The target was an N-acetylmuramoyl-L-alanine amidase from Streptomyces, possibly a single domain of it. Its site comprised a helix end, the loop following it and parts of neighbouring helices.

Target sequence: MVSLSNLRPGASNDDVRTVQQALIDQGHAIPSGPTGFFGEQTRTAYREEQLALGYAETEPDGIPGYASLSALGATGTT

Starting antibody Fv: VH: EVQLVQSGAEVKKPGESLKISCKGSGYSFTSSQIGWVRQMPGEGLEWLGIIFSIVSKTKYSPSFQGQVTISVDKSINTAYLHWSSLKASDTAMYFCARREGVPPDDIGKLPGFDPWGQGTLVTVSS VL: EIQMTQSPSTLSASVGDRVTITCRASQSVRFFLAWYQQKPGKAPKLLIYKADTLASGVPSRFSASGSGTEFTLTISGLQPDDFATYYCQQMRGLTWAFGQGTKVEIK

The two are predicted to dock like this:
Amino acid sequence: MVSLSNLRPGASNDDVRTVQQALIDQGHAIPSGPTGFFGEQTRTAYREEQLALGYAETEPDGIPGYASLSALGATGTT
Amino acid sequence: EVQLVQSGAEVKKPGESLKISCKGSGYSFTSSQIGWVRQMPGEGLEWLGIIFSIVSKTKYSPSFQGQVTISVDKSINTAYLHWSSLKASDTAMYFCARREGVPPDDIGKLPGFDPWGQGTLVTVSS
Amino acid sequence: EIQMTQSPSTLSASVGDRVTITCRASQSVRFFLAWYQQKPGKAPKLLIYKADTLASGVPSRFSASGSGTEFTLTISGLQPDDFATYYCQQMRGLTWAFGQGTKVEIK
């Protein structure tokens, strides 16, 4: 399980690494791999997942929220 | 009511270009995801790719990457499938289909494709 | 790439029968799965989304279940309108794919 508070741009931790691996398993590219650093590659991959989940009314921001994290297969604490 | 109306059947020769259309009514393409599907004669459904209108981004099936171009003109709610050089193996029925966009707090809905266009038969022969 | 295999490929049945179609994924697609019905010369019609949720206007004799790698579509009390080809579609990530189809024929 991952904590939502650890999943922000610029963060470095094991929860980021877990989400990166989940995104890679979904088929999204993170060229540097599951580094544990939430950089632009991770944010871009997360935007792709948001699109895959049906996000379409506004531009996806690539920032994990509870609903998208749950759908990805990881649950954050709020 | 949401409808997708596709352009009419095409008979073409190898090497010719072609652009077929899928025009939507009842909803704006701005908040839609439009997919394209191929069905070769007597065969099953094959996923070609999708365009996410909100960000004007396409994602192709690996099998079709580089073989077709998917695009949208938001001003007339129309999606396109385009070949720069047709092959005989492109002979098939082509469907477009819409996936409803969902707001961020409704992401868990995970909608399928509904509705579908009526199909465009493309025949490529010498 | 995730491959989807349907079984059986063809199924012969009579009106009133209960039929079950299986879709298997080469790796987990969790609950990102839809089912479609297609009649000859027609566009596909959405039946089920999110693995088990009936689409609007679909008769209650249709139901579906499963998650991960194995999914079923069931028609309880087959009607004449149900003779068609059925497809599953995995929608995990952005590299989506259909199963090869299951044709339900009149016996």

Binder residues carry H: or L: for the heavy or light chain and are numbered sequentially along each, while target residues have no prefix. Initially, the heavy chain covered helical Leu51 to Leu53 and the loop from Gly54 to Glu59. The light chain shared that helix and reached out to Gln26 and Ala71. All structures and binding effects here were computed, and only experiments could confirm them.

The first trial made the swap H:Ile107Leu in CDR-H3, where isoleucine had rested against Leu53 and Tyr55. Under this swap, predicted binding was better than the starting design's. Leucine kept both partners and reached Ser68, while H:Gln33 gained contact with Gly54. Moving the branch point away from the backbone probably suited this largely hydrophobic patch. The variant became the incumbent, the design to beat.

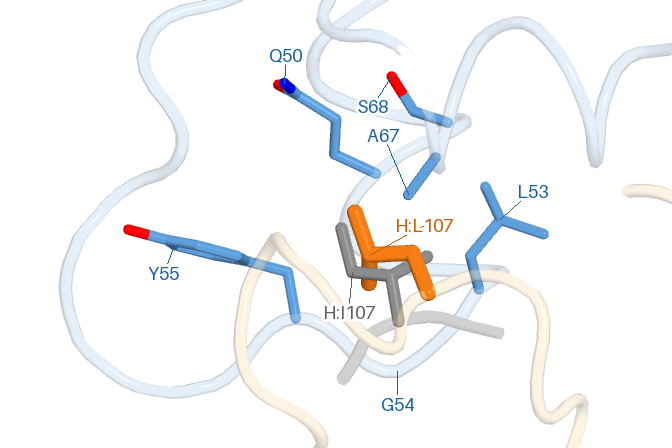
H:Ile107Leu is shown with the old side chain gray, the new one orange and target residues, including Leu53, Tyr55 and Ser68, blue. Throughout, dashed lines are the polar contacts of just the one model drawn; the text goes by what most predictions agree on, which may be fewer bonds.

Next, H:Pro103Leu replaced a CDR-H3 proline that only grazed Glu57 in the incumbent. In short, binding was expected to be worse. Leucine settled against Glu57, but H:Gln33 lost its contact with Gly54. A hydrophobic group beside a charged residue may have been poor compensation for proline's restraint on the loop.

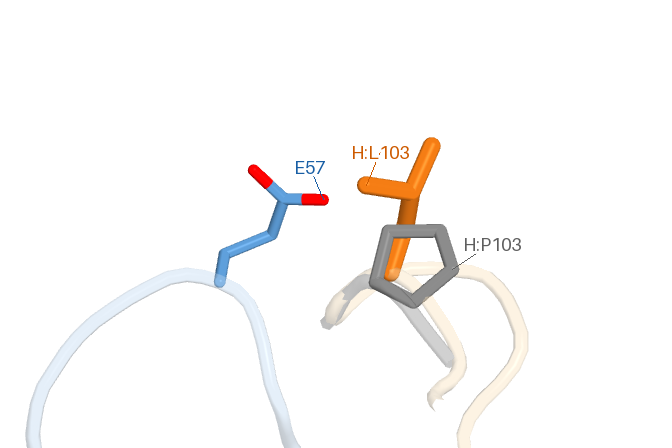
H:Pro103Leu is shown beside target Glu57.

H:Ser32Asp/H:Leu107Phe changed a serine that brushed Ala56 and the leucine lying against Leu53, Tyr55 and Ser68. The computed verdict was a loss. Aspartate made no lasting contact, while phenylalanine kept leucine's partners and added Ala67. The ring may have been too bulky, or the negative charge unwelcome near an acidic target loop, but the trial did not separate these possibilities.

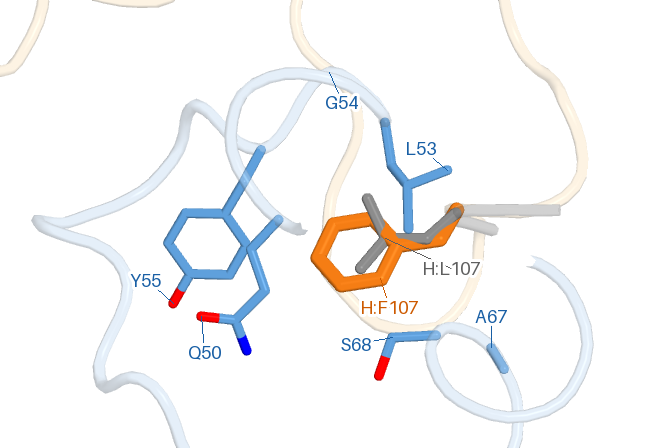
H:Leu107Phe is shown among target Leu53, Tyr55, Ala67 and Ser68.

H:Val55Lys altered a CDR-H2 valine that leaned on Glu59. When it was introduced into the incumbent, predicted binding declined sharply. The variant could not be placed reliably on the target, so no contacts explained the result. A nearby glutamate was apparently not enough to make lysine useful.

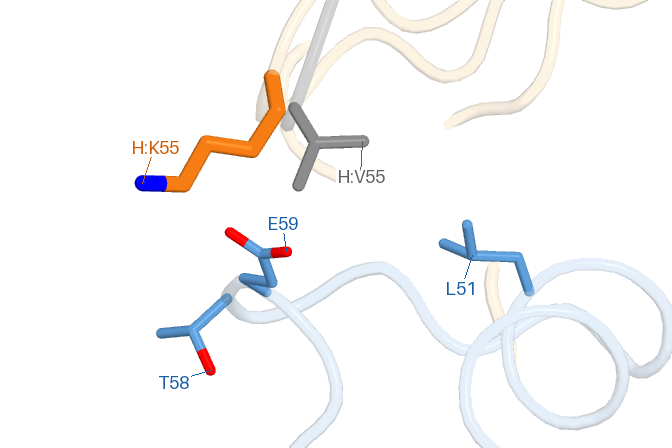
H:Val55Lys is overlaid on the incumbent's pose, with target Leu51, Thr58 and Glu59.

In CDR-L3, L:Trp96Leu replaced a tryptophan that only skimmed Ala52. As I read the prediction, this was a large loss for binding. No dependable bound arrangement emerged. Since the tryptophan touched so little, its ring may have mattered more as a support for the surrounding antibody loops.

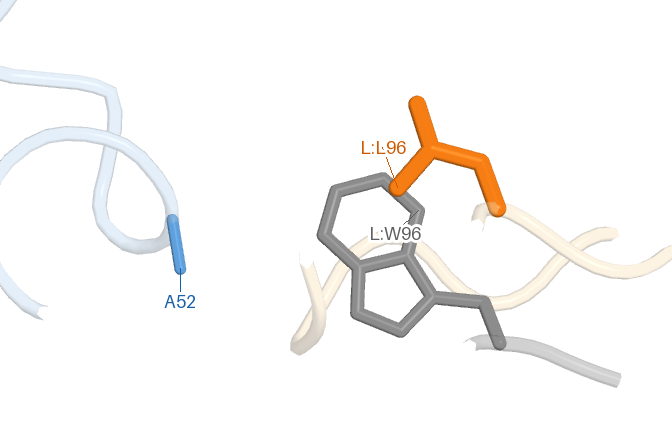
L:Trp96Leu is shown beside target Ala52.

H:Ile54Tyr/L:Arg30Gly changed an isoleucine lying against Ala56 and Thr58 and an arginine hydrogen-bonded to the backbone of Ala71 and Leu72. Judged against the incumbent, the variant's modelled hold was far looser. Its position on the target was uncertain. Crowding by tyrosine and removal of arginine's hydrogen bonds were both plausible causes.

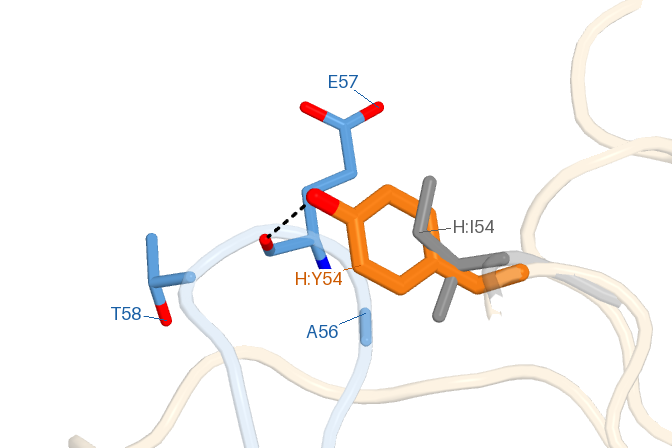
H:Ile54Tyr is shown with target Ala56, Glu57 and Thr58.

H:Ser32Ala/L:Gly93Lys involved two lightly engaged residues, the serine near Ala56 and a glycine near Gln26, His28 and Ala52. Under this pair, predicted binding was worse. Alanine had no stable partner, and lysine lay against Gln26. H:Ser31 gained contact with Ala56 and L:Arg30 bonded to the Ser70 backbone, but L:Leu94 left Glu48. Replacing glycine may have distorted CDR-L3, although neither swap was tested alone.

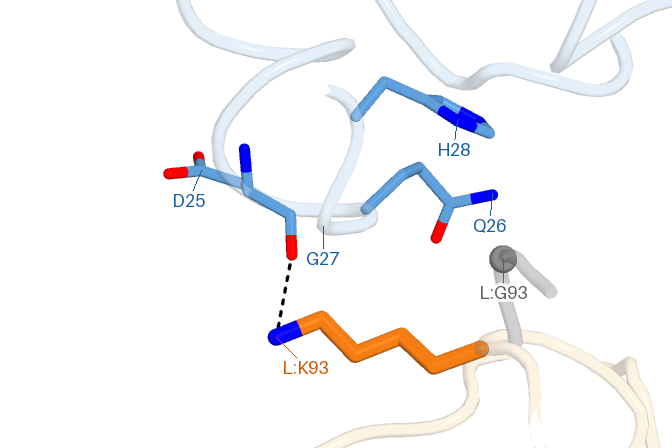
L:Gly93Lys is shown with target Asp25, Gln26 and His28.

H:Val55His returned to the valine resting on Glu59. The short version of the prediction was worse binding. Histidine touched the same glutamate, leaving the decline unexplained by contacts. Together with the lysine result, it suggested a preference for a small, nonpolar side chain.

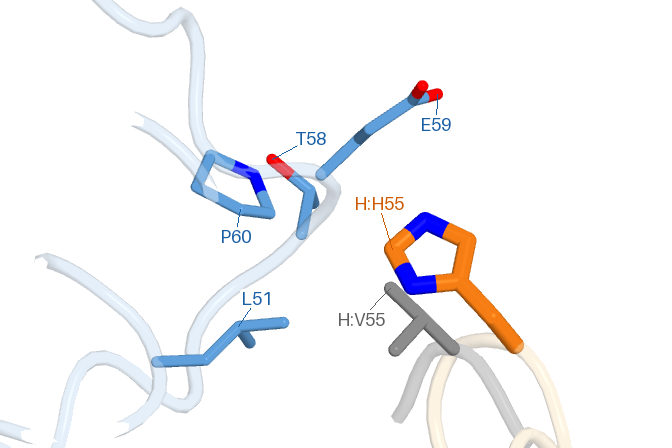
H:Val55His is shown with target Leu51, Thr58, Glu59 and Pro60.

H:Ile54Val/H:Leu110Ile shortened the isoleucine against Ala56 and Thr58 and reshaped the leucine against Leu53. The modelled verdict was a gain. Both new residues kept the same partners, so a subtler improvement in hydrophobic fit may have been responsible. Neither swap could be credited separately, and both entered the incumbent.

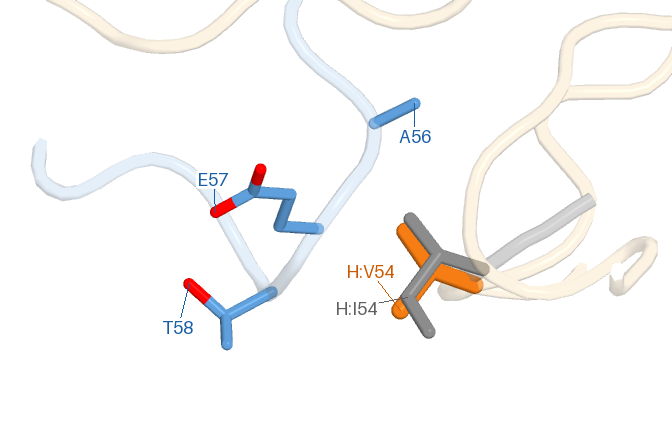
H:Ile54Val is shown with target Ala56, Glu57 and Thr58.

H:Phe52Tyr added a hydroxyl to the ring that sat against Leu51. When it was placed in the incumbent, computed binding fell steeply. Tyrosine touched Leu51 and Ala52, L:Phe32 reached Ala71, and the L:Gly93 backbone bonded to Gln26, while L:Arg92 lost its bond to the Asp25 backbone. Burying a hydroxyl among nonpolar side chains may have cost more than the added contacts returned.

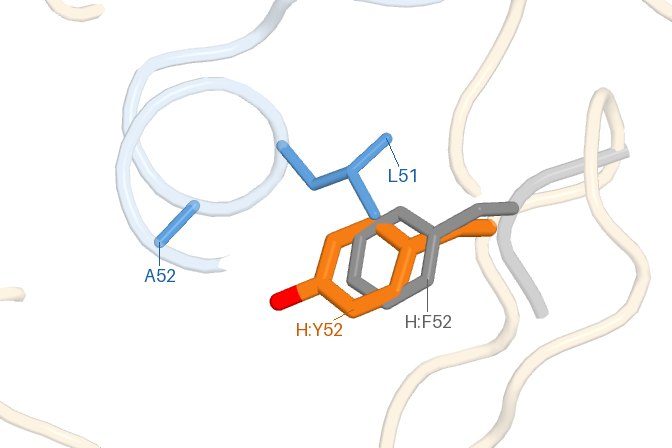
H:Phe52Tyr is shown beside target Leu51 and Ala52.

H:Gln33His replaced a CDR-H1 glutamine that touched Gly54 and hydrogen-bonded to the backbone of Leu51 and Tyr55. I read this as a loss for predicted binding. Histidine kept the Gly54 contact and Tyr55 bond and added contact with Ala56, but the Leu51 bond disappeared, as did the bond from L:Arg92 to Gln26. The rigid ring probably could not bridge the backbone as glutamine's amide had.

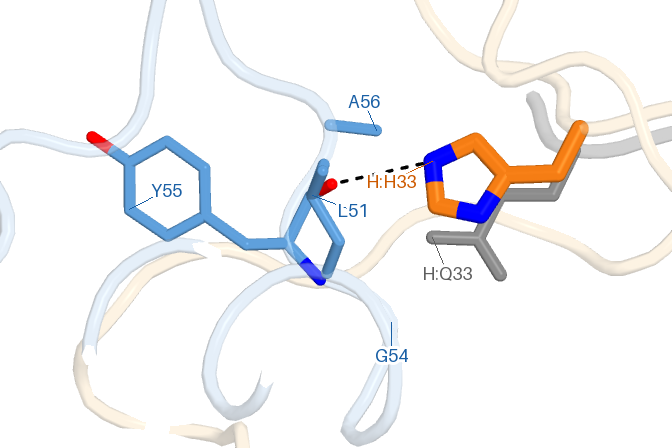
H:Gln33His is shown among target Leu51, Gly54, Tyr55 and Ala56.

H:Lys57Tyr/H:Val102Ile changed the lysine salt-bridged to Glu48 and a valine that met Gly54 through packing and a backbone-to-backbone hydrogen bond. Compared with the incumbent, the predicted grip was much looser. Tyrosine hydrogen-bonded to Glu48, and isoleucine added contact with Tyr55 and a backbone bond to Ala56. Among other shifts, H:Gln33 traded Gly54 and its Tyr55 bond for contact with Ala56, and H:Val54 left Thr58. Losing the charge pair was a plausible cause, though not an isolated one.

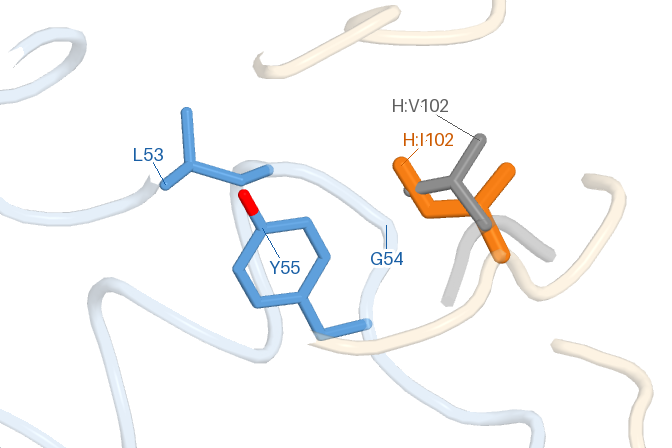
H:Val102Ile is shown with target Leu53, Gly54 and Tyr55.

H:Gln33Asp/H:Val102Ile combined the same swap beside Gly54 with a change to the glutamine bridging Leu51 and Tyr55. Under these swaps, modelled binding was worse. Isoleucine retained valine's contacts and H:Arg99 gained a bond to the Leu51 backbone, but aspartate merely brushed Leu51 and Gly54. Its inability to donate hydrogen bonds to backbone carbonyls probably mattered, although isoleucine, never tried alone, could have contributed.

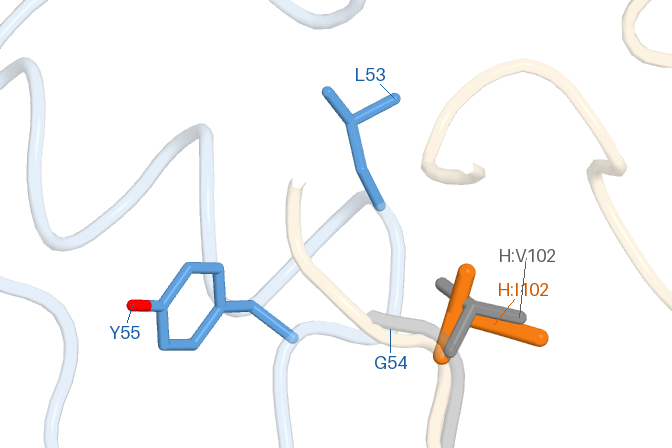
Target Leu53, Gly54 and Tyr55 are drawn around H:Val102Ile.

H:Ser53Pro changed a CDR-H2 serine that had no persistent contact with the target. In brief, binding was expected to be better. Proline made no lasting contact either, so any explanation was indirect: it may have stiffened the loop presenting H:Phe52, H:Val54 and H:Val55. The swap joined the incumbent.

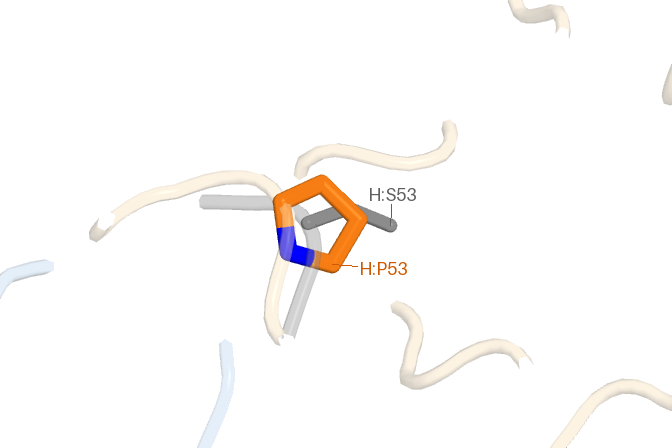
H:Ser53Pro is shown with no target residue near enough to draw.

L:Trp96Lys revisited the tryptophan at the edge of Ala52. The computed verdict was a large loss. Lysine bonded to the Ala52 backbone and some heavy-chain contacts appeared, but H:Gln33 exchanged its Leu51 and Tyr55 bonds for a bond to Gly54, and H:Leu107 left Leu53. As with leucine, removing the large ring may have unsettled the neighbouring loops.

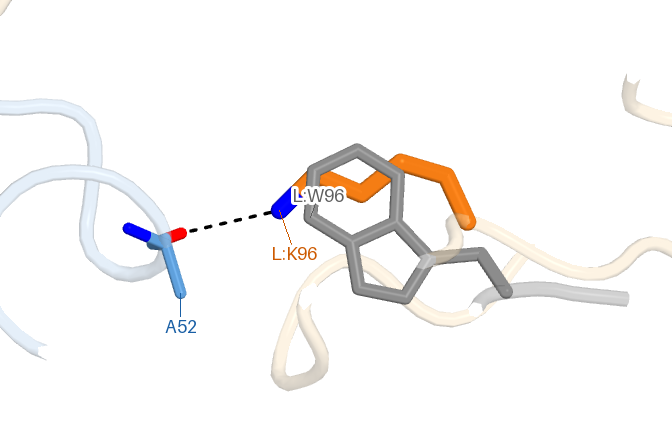
L:Trp96Lys is shown beside target Ala52.

The best design overall carried H:Ser53Pro/H:Ile54Val/H:Ile107Leu/H:Leu110Ile. It was predicted to bind far better than the starting antibody, with moderate confidence in the modelled interface.

Final sequence: VH: EVQLVQSGAEVKKPGESLKISCKGSGYSFTSSQIGWVRQMPGEGLEWLGIIFPVVSKTKYSPSFQGQVTISVDKSINTAYLHWSSLKASDTAMYFCARREGVPPDDLGKIPGFDPWGQGTLVTVSS VL: EIQMTQSPSTLSASVGDRVTITCRASQSVRFFLAWYQQKPGKAPKLLIYKADTLASGVPSRFSASGSGTEFTLTISGLQPDDFATYYCQQMRGLTWAFGQGTKVEIK

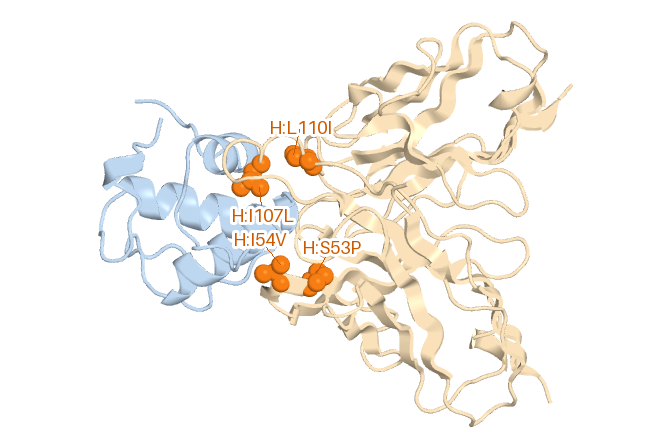
The final complex is shown with the target pale blue, the binder pale orange and the side chains differing from the start as orange spheres.

For this target, the predictions favored closely fitted nonpolar side chains: H:Leu107 against Leu53 and Tyr55, H:Ile110 against Leu53, H:Phe52 against Leu51, and compact H:Val54 and H:Val55 along Glu57 to Glu59. Around these, the best design retained hydrogen bonds to the target backbone from H:Gln33, H:Arg99, L:Arg30, L:Arg92 and the main chain of H:Val102, plus a positive H:Lys57 opposite Glu48. Rigid H:Pro53 and aromatic L:Trp96 were preferred despite little or no direct contact, probably as loop supports.

The predictions disfavored a hydroxyl on H:Phe52, larger polar residues in place of H:Val55, and the replacements tried for H:Gln33, H:Pro103 and L:Trp96. Extra contacts often accompanied worse predicted binding, and the gains came from modest changes in shape or rigidity that preserved the existing polar bonds.